The target is a bacterial 4Fe-4S ferredoxin-type domain-containing protein.

Target sequence: MAKGRVTIDREQCKGCSNCISVCPTKILYLDKENMNSWGYYPAAITDMEKCIGCANCAMMCPDICITVERLDKEEGK

Starting antibody Fv, with heavy (HC) and light (LC) chains each numbered sequentially: VH: EVQLVESGGGLIQPGGSLRLSCAASGLTISKYPMSWVRQAPGKGLEWVSVISRRGTTRYADSVKGRFTISRDNSKNTLYLQMNSLRAEDTAVYYCARHGPRTDSWGQGTLVTVSS VL: DIQMTQSPSSLSASVGDRVTITCQASQDVNRFLNWYQQKPGKAPKLLIYDASKRQTGVPSRFSGSGSGTDFTFTISSLQPEDIATYYCQQTHHTPYTFGQGTRLEIK

Co-folded model of the target and the binder:
């Protein structure tokens, strides 16, 4: 079901919410319970199975802390 | 104490190639995004390139296709490979820890591109 | 790319004066706006991050304010060692971009 897997480098995230605003399936949020060591509430993921692999979140991250792996690009499906 | 020391600058003719190095101490470069920022003589600051912790790279349009950022984690050293150099690339090149709140900058290395 | 415009491009002021520099972004950059001081021959030094937060070790005479597109940097009482060029920088969007700088001199 998931067409992508999103990984977030929480220690480099400043909580700007750019990734949240561009996620078409709305699976990103700010983790307001777990501050990173810089004093920011970083982005986090819910419902990874809804990821479509678009990588909009990674492209919009100013701190380059998001990686998206495409899971639907195997063997000429 | 964090130190970033750039080297490899010099005088080069247009079309030439040069590799800049940034040796780090007091900071493990594999744990942070790292960037290059340049400043032409008498001009302002211009971001050039960044490499993420995971190795993803981004470039300013003015250098895309000609410059390559990389690092050697075993030597704790950041690199900027500059190919097809132009006169407008003349600048002091700084390495820096990339991010919203760091002021870890090197002292810069001068690259002069002129005939 | 987001353009950052500083005003003025240069100014002269006396020791003890209040100095104000402004920075305008071409798009909303939220609070993600830094101010740097650069002395001749030296690397930039971060003074203010997130529009208004003072970096550790920065004297209290330096302050910043603003959000969105309009930002202000203030030196409340100018000191001789404050002779420098000052740059704003947005970090809300890639690429990070700097203002063109404001050169500050002492009369």

Every structure and binding effect described here is computed rather than measured.

## HC P33M and LC F32P

The binder with HC P33M and LC F32P should bind far less avidly than the starting design, our current lead. Originally, HC P33 rests against target Q12, and LC F32 against target K14 and C16. The variant cannot be placed reliably, so its contacts are unknown. Losing the aromatic ring or reshaping either CDR1 loop could be responsible.

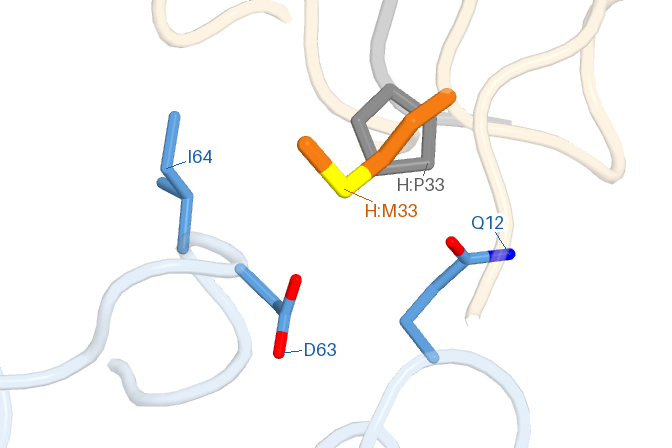
HC P33M near target Q12, D63 and I64, with the old side chain in gray, the new in orange and target residues in blue. Each close-up shows one of several predicted models, with close polar atoms joined by dashes; a bond that most other predictions lack is treated as absent in the text.

## HC R58Y and LC R31L

With HC R58Y and LC R31L in place, predicted binding is about the same as for the current lead. In CDR-H2, tyrosine keeps the arginine's contact with target I64 but drops its hydrogen bond to the target A58 backbone. New packing from CDR-H3 against target D63 and I64 may compensate. LC position 31 has no lasting contact either way.

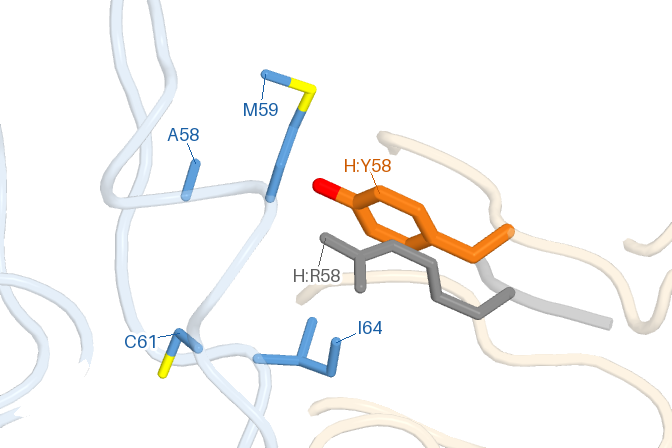
HC R58Y beside target A58, M59, C61 and I64.

## HC R54I and LC Y96Q

Consider HC R54I with LC Y96Q. Predicted affinity is neither raised nor lowered relative to the current lead. HC position 54 trades a hydrogen bond to target T67 for packing against it. In CDR-L3, LC Y96 hydrogen-bonds to target D63 and the P62 backbone, whereas glutamine only grazes them. The contacts don't explain why this loss is tolerated.

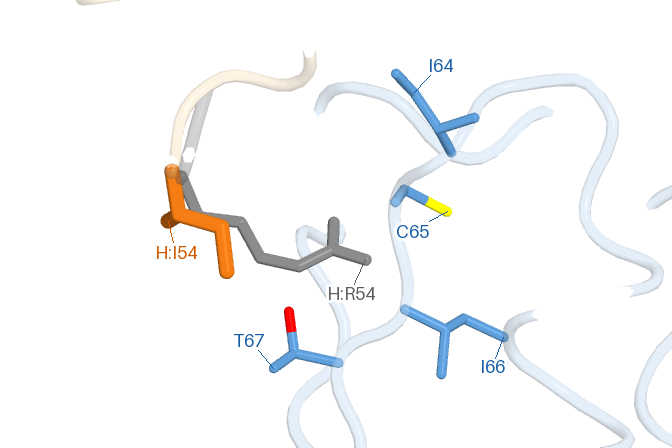
HC R54I alongside target I64, C65, I66 and T67.

## HC T56R and LC T91H

Pairing HC T56R with LC T91H improves predicted binding over the current lead. In CDR-H2, the longer arginine reaches target T67, where threonine touched I64. In CDR-L3, histidine keeps the backbone hydrogen bond to target K14 and also packs against that lysine. LC T94 now meets target M60 and P62, although LC Y96 loses its bond to P62.

The broader contact probably helps, but neither mutation can be credited alone. Both carry forward in the new lead.

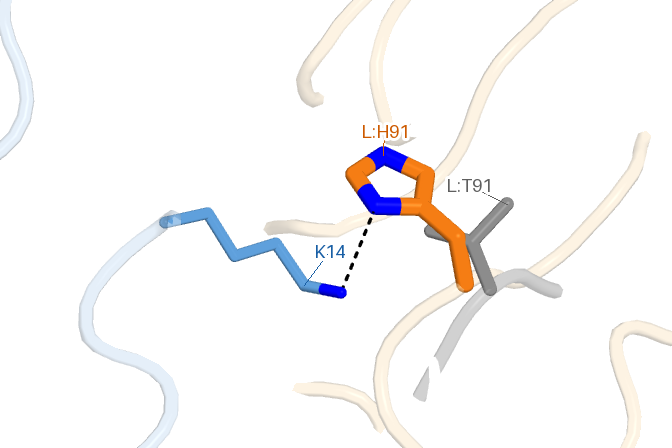
LC T91H next to target K14.

## HC P33V and HC R53K

The binder with HC P33V and HC R53K should bind about as avidly as the current lead. Valine, compact like proline, preserves the contacts with target Q12 and I64. Lysine keeps the positive charge in CDR-H2 and the salt bridge to target D9. Both swaps appear to do the old job, and the lead stays.

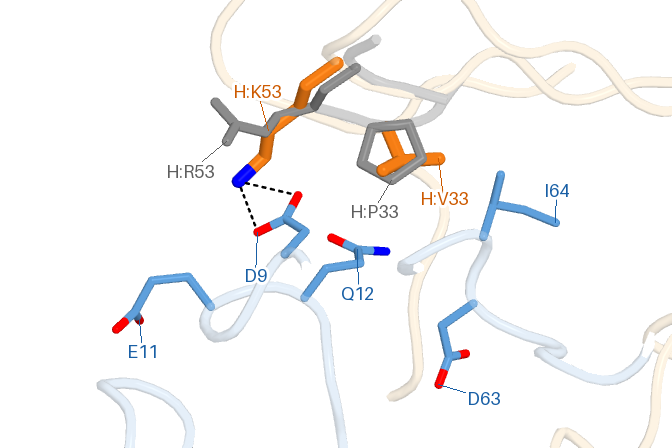
HC P33V and HC R53K with target D9, E11, Q12, D63 and I64.

## HC R58L and LC D50Y

With HC R58L and LC D50Y in place, predicted binding is much weaker than for the current lead. Leucine touches target I64 but cannot replace the arginine's hydrogen bonds to the backbone of target A58 and C61. In CDR-L2, LC D50 hydrogen-bonds to target Y40, while tyrosine finds no stable partner. Since the earlier HC R58Y variant tolerates losing its backbone bond, suspicion leans toward LC D50Y, though leucine may contribute.

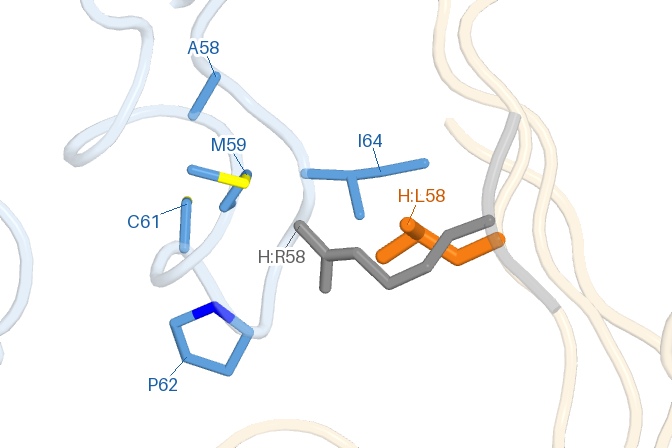
HC R58L near target A58, M59, C61, P62 and I64.

## HC R53K and LC Y96F

Consider HC R53K with LC Y96F. Relative to the current lead, predicted affinity is lowered. Lysine still forms the salt bridge to target D9, with less packing. Phenylalanine stays against target P62 but lacks the hydroxyl that bonds to D63.

HC R53K was tolerated alongside HC P33V, which points toward the missing hydroxyl. Yet the LC Y96Q variant held level in the starting design, so the cost may depend on context.

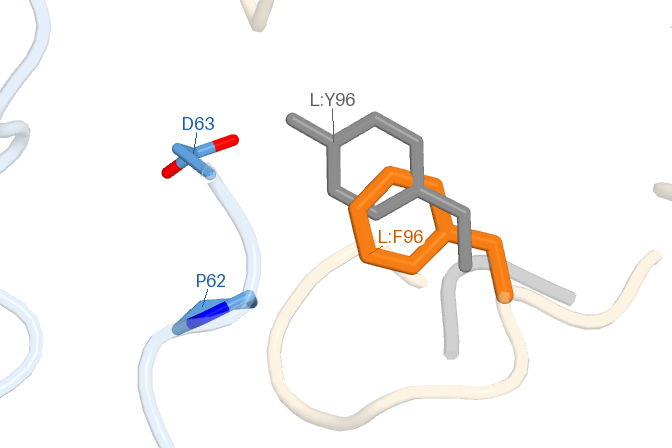
LC Y96F beside target P62 and D63.

## HC P33L and LC Y96V

Combining HC P33L with LC Y96V reduces predicted binding relative to the current lead. Leucine keeps target Q12 but shifts from I64 to D63. Valine, short and nonpolar, loses the tyrosine's hold on target P62 and D63. HC H98 lets go of the same pair, so a looser grip on this target loop is a plausible cause.

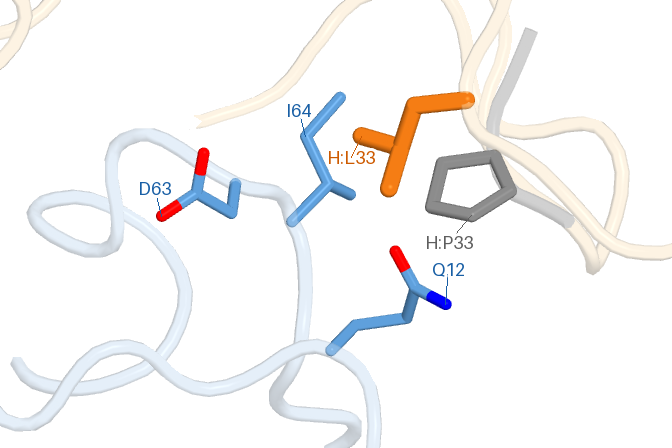
HC P33L with target Q12, D63 and I64.

## HC Y32D and HC R97N

The binder with HC Y32D and HC R97N should bind far less avidly than the current lead. HC Y32 only brushes target Q12, and aspartate brushes Q12 and W38. HC R97 grazes target W38, and asparagine loses even that.

Such faint contacts hardly explain the drop. However, HC P33, V50 and S52 all come away from target I64, suggesting that the original residues help hold the heavy-chain loops in shape.

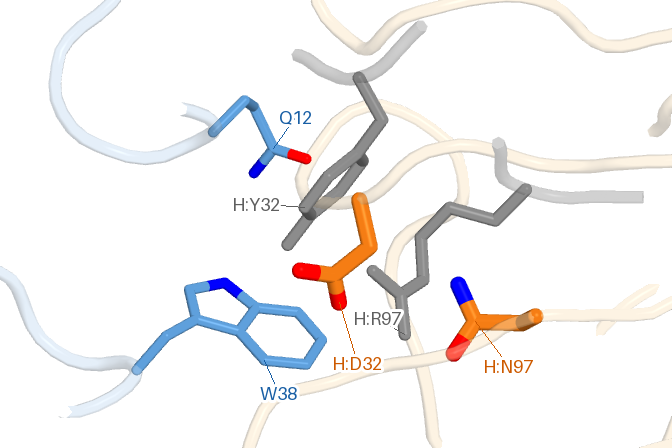
HC Y32D and HC R97N near target Q12 and W38.

## LC H91Y and LC H92D

With LC H91Y and LC H92D in place, predicted binding is much weaker than for the current lead. The histidines use their backbones to hydrogen-bond to target K14 and N18, and they lie against K14 and C16. No dependable binding geometry emerges for the variant. A larger ring or a negative charge may disturb this close fit, but that is conjecture.

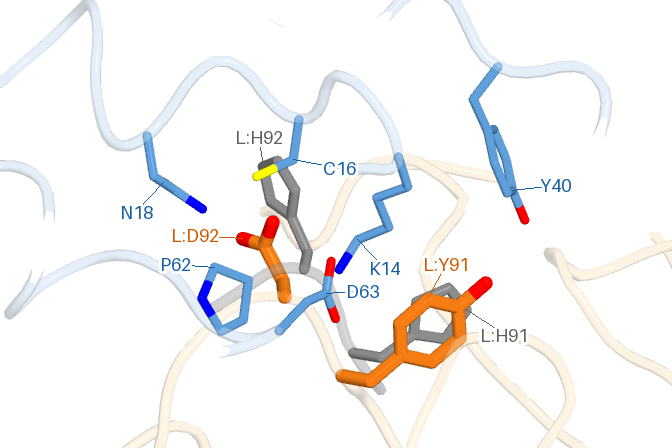
LC H91Y and LC H92D, overlaid on the earlier design's pose, with target K14, C16, N18, Y40, P62 and D63.

## LC H92K and LC H93Y

Consider LC H92K with LC H93Y. Relative to the current lead, predicted affinity is raised. Lysine retains the backbone bond to target N18 and adds hydrogen bonds to N18 and the C16 backbone, a natural role for a flexible donor. LC position 93 gives up its own bond to target N18 and lays a tyrosine against M60, whose greasy side chain suits an aromatic ring.

HC H98 also gains a hydrogen bond to target D63, and LC T94 bonds to the P62 backbone. The gain belongs to the pair, and both mutations join the lead.

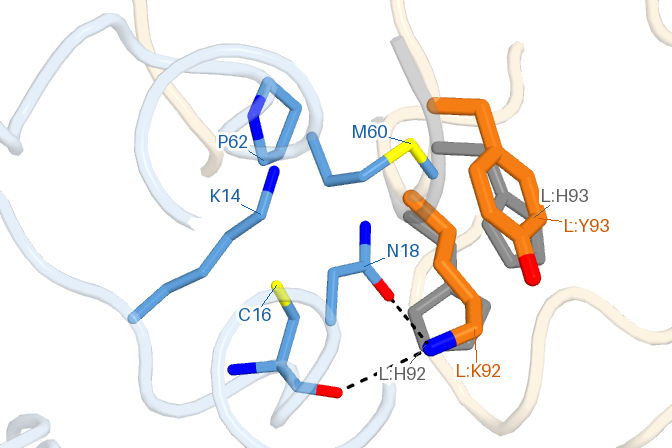
LC H92K and LC H93Y with target K14, C16, N18, M60 and P62.

## HC P33K and HC T102S

Adding HC P33K and HC T102S does essentially nothing to predicted binding relative to the current lead. Where proline touched target Q12, lysine forms a salt bridge with D63. It also sits near the like charge of target K14, and HC H98 loses its bonds to P62 and D63, so gains and losses may cancel. HC position 102 stays clear of the target throughout. Neither mutation is kept.

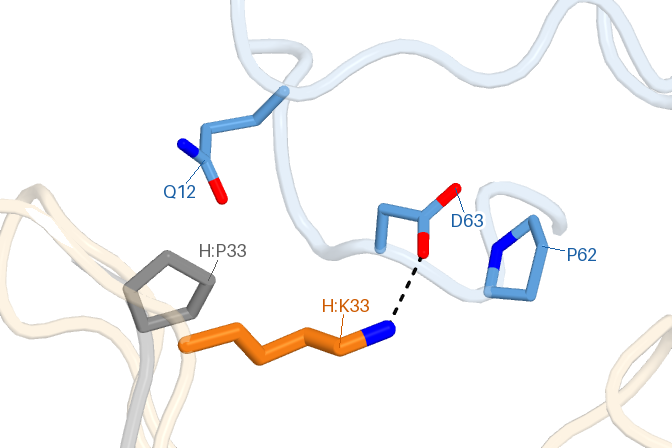
HC P33K near target Q12, P62 and D63.

## HC S52K and LC D50R

The binder with HC S52K and LC D50R should bind far less avidly than the current lead. Small HC S52 nestles against target I64, and LC D50 hydrogen-bonds to target Y40. Both become long and positive, and the resulting complex is too uncertain to read. Crowding is possible at either site. As with LC D50Y, losing the aspartate accompanies a large drop, though again with a second mutation present.

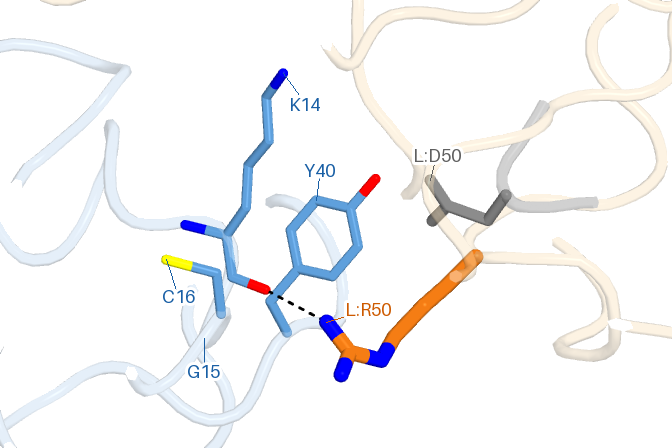
LC D50R with target K14, G15, C16 and Y40.

## HC H98D and LC Y93F

With HC H98D and LC Y93F in place, predicted binding is weaker than for the current lead. In CDR-H3, HC H98 hydrogen-bonds to target D63 and the P62 backbone. Aspartate holds neither, plausibly because D63 repels another acid. Phenylalanine still covers target M60 and now touches N18, but neighboring LC K92 and T94 lose hydrogen bonds, so either mutation could contribute.

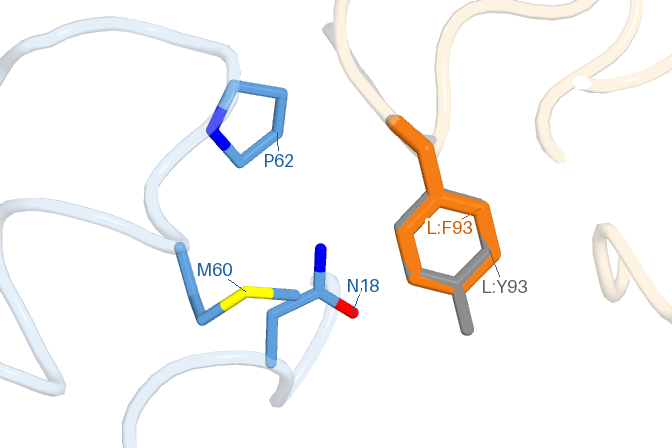
LC Y93F beside target N18, M60 and P62.

## HC V50F and HC R53K

Consider HC V50F with HC R53K. Relative to the current lead, predicted affinity is lowered. Phenylalanine touches target I64 as valine did, and lysine keeps the salt bridge to D9 but loses Q12. Farther away, HC H98 stops packing against target D63 and LC Y93 leaves M60. The bulky ring may nudge the target out of position, though the lysine cannot be cleared.

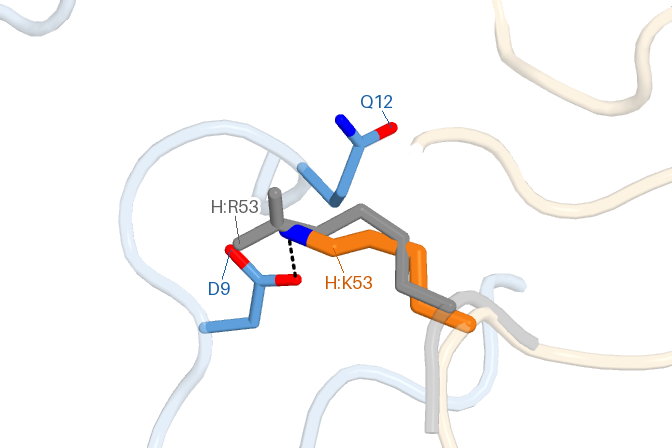
HC R53K near target D9 and Q12.

## What this target wants

The best design carries HC T56R with LC T91H, H92K and H93Y. It is predicted to bind far better than the starting design, with moderate confidence in the modelled interface.

Final sequence: VH: EVQLVESGGGLIQPGGSLRLSCAASGLTISKYPMSWVRQAPGKGLEWVSVISRRGRTRYADSVKGRFTISRDNSKNTLYLQMNSLRAEDTAVYYCARHGPRTDSWGQGTLVTVSS VL: DIQMTQSPSSLSASVGDRVTITCQASQDVNRFLNWYQQKPGKAPKLLIYDASKRQTGVPSRFSGSGSGTDFTFTISSLQPEDIATYYCQQHKYTPYTFGQGTRLEIK

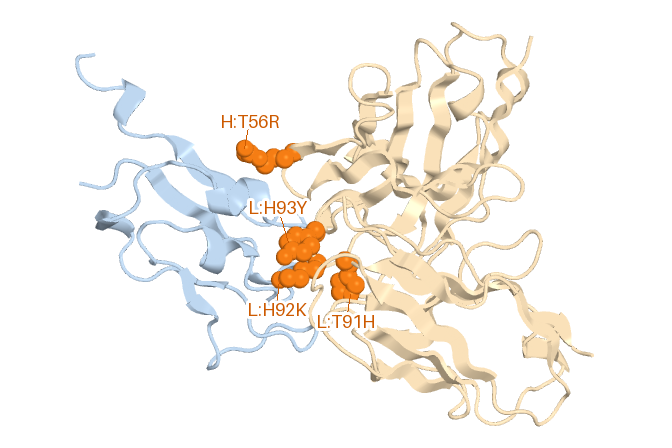
The final complex, with the target in pale blue, the binder in pale orange and side chains changed from the start as orange spheres.

The predictions favor a CDR-L3 that mixes hydrogen bonding with packing: LC H91 against target K14, a long donor at LC 92 for C16 and N18, and tyrosine at LC 93 over M60. They also favor polar partners for target P62 and D63, supplied by HC H98, LC T94 and LC Y96.

Around target I64, the favored arrangement is compact HC V50 and S52 flanked by HC R56 and R58, the latter bonding to the target backbone. A positive HC 53 pairs with target D9, with arginine the safer choice. HC R101 holds target W38, LC D50 bonds to Y40, and LC F32 covers K14 and C16.

Since mutations come in pairs, the warnings are tentative. The predictions argue against bulk at HC 50 or 52, acids at HC 98 or LC 92, nonpolar replacements for LC Y96, and giving up LC D50 or F32. They also favor keeping HC Y32 and R97, which seem to matter despite scarcely meeting the target.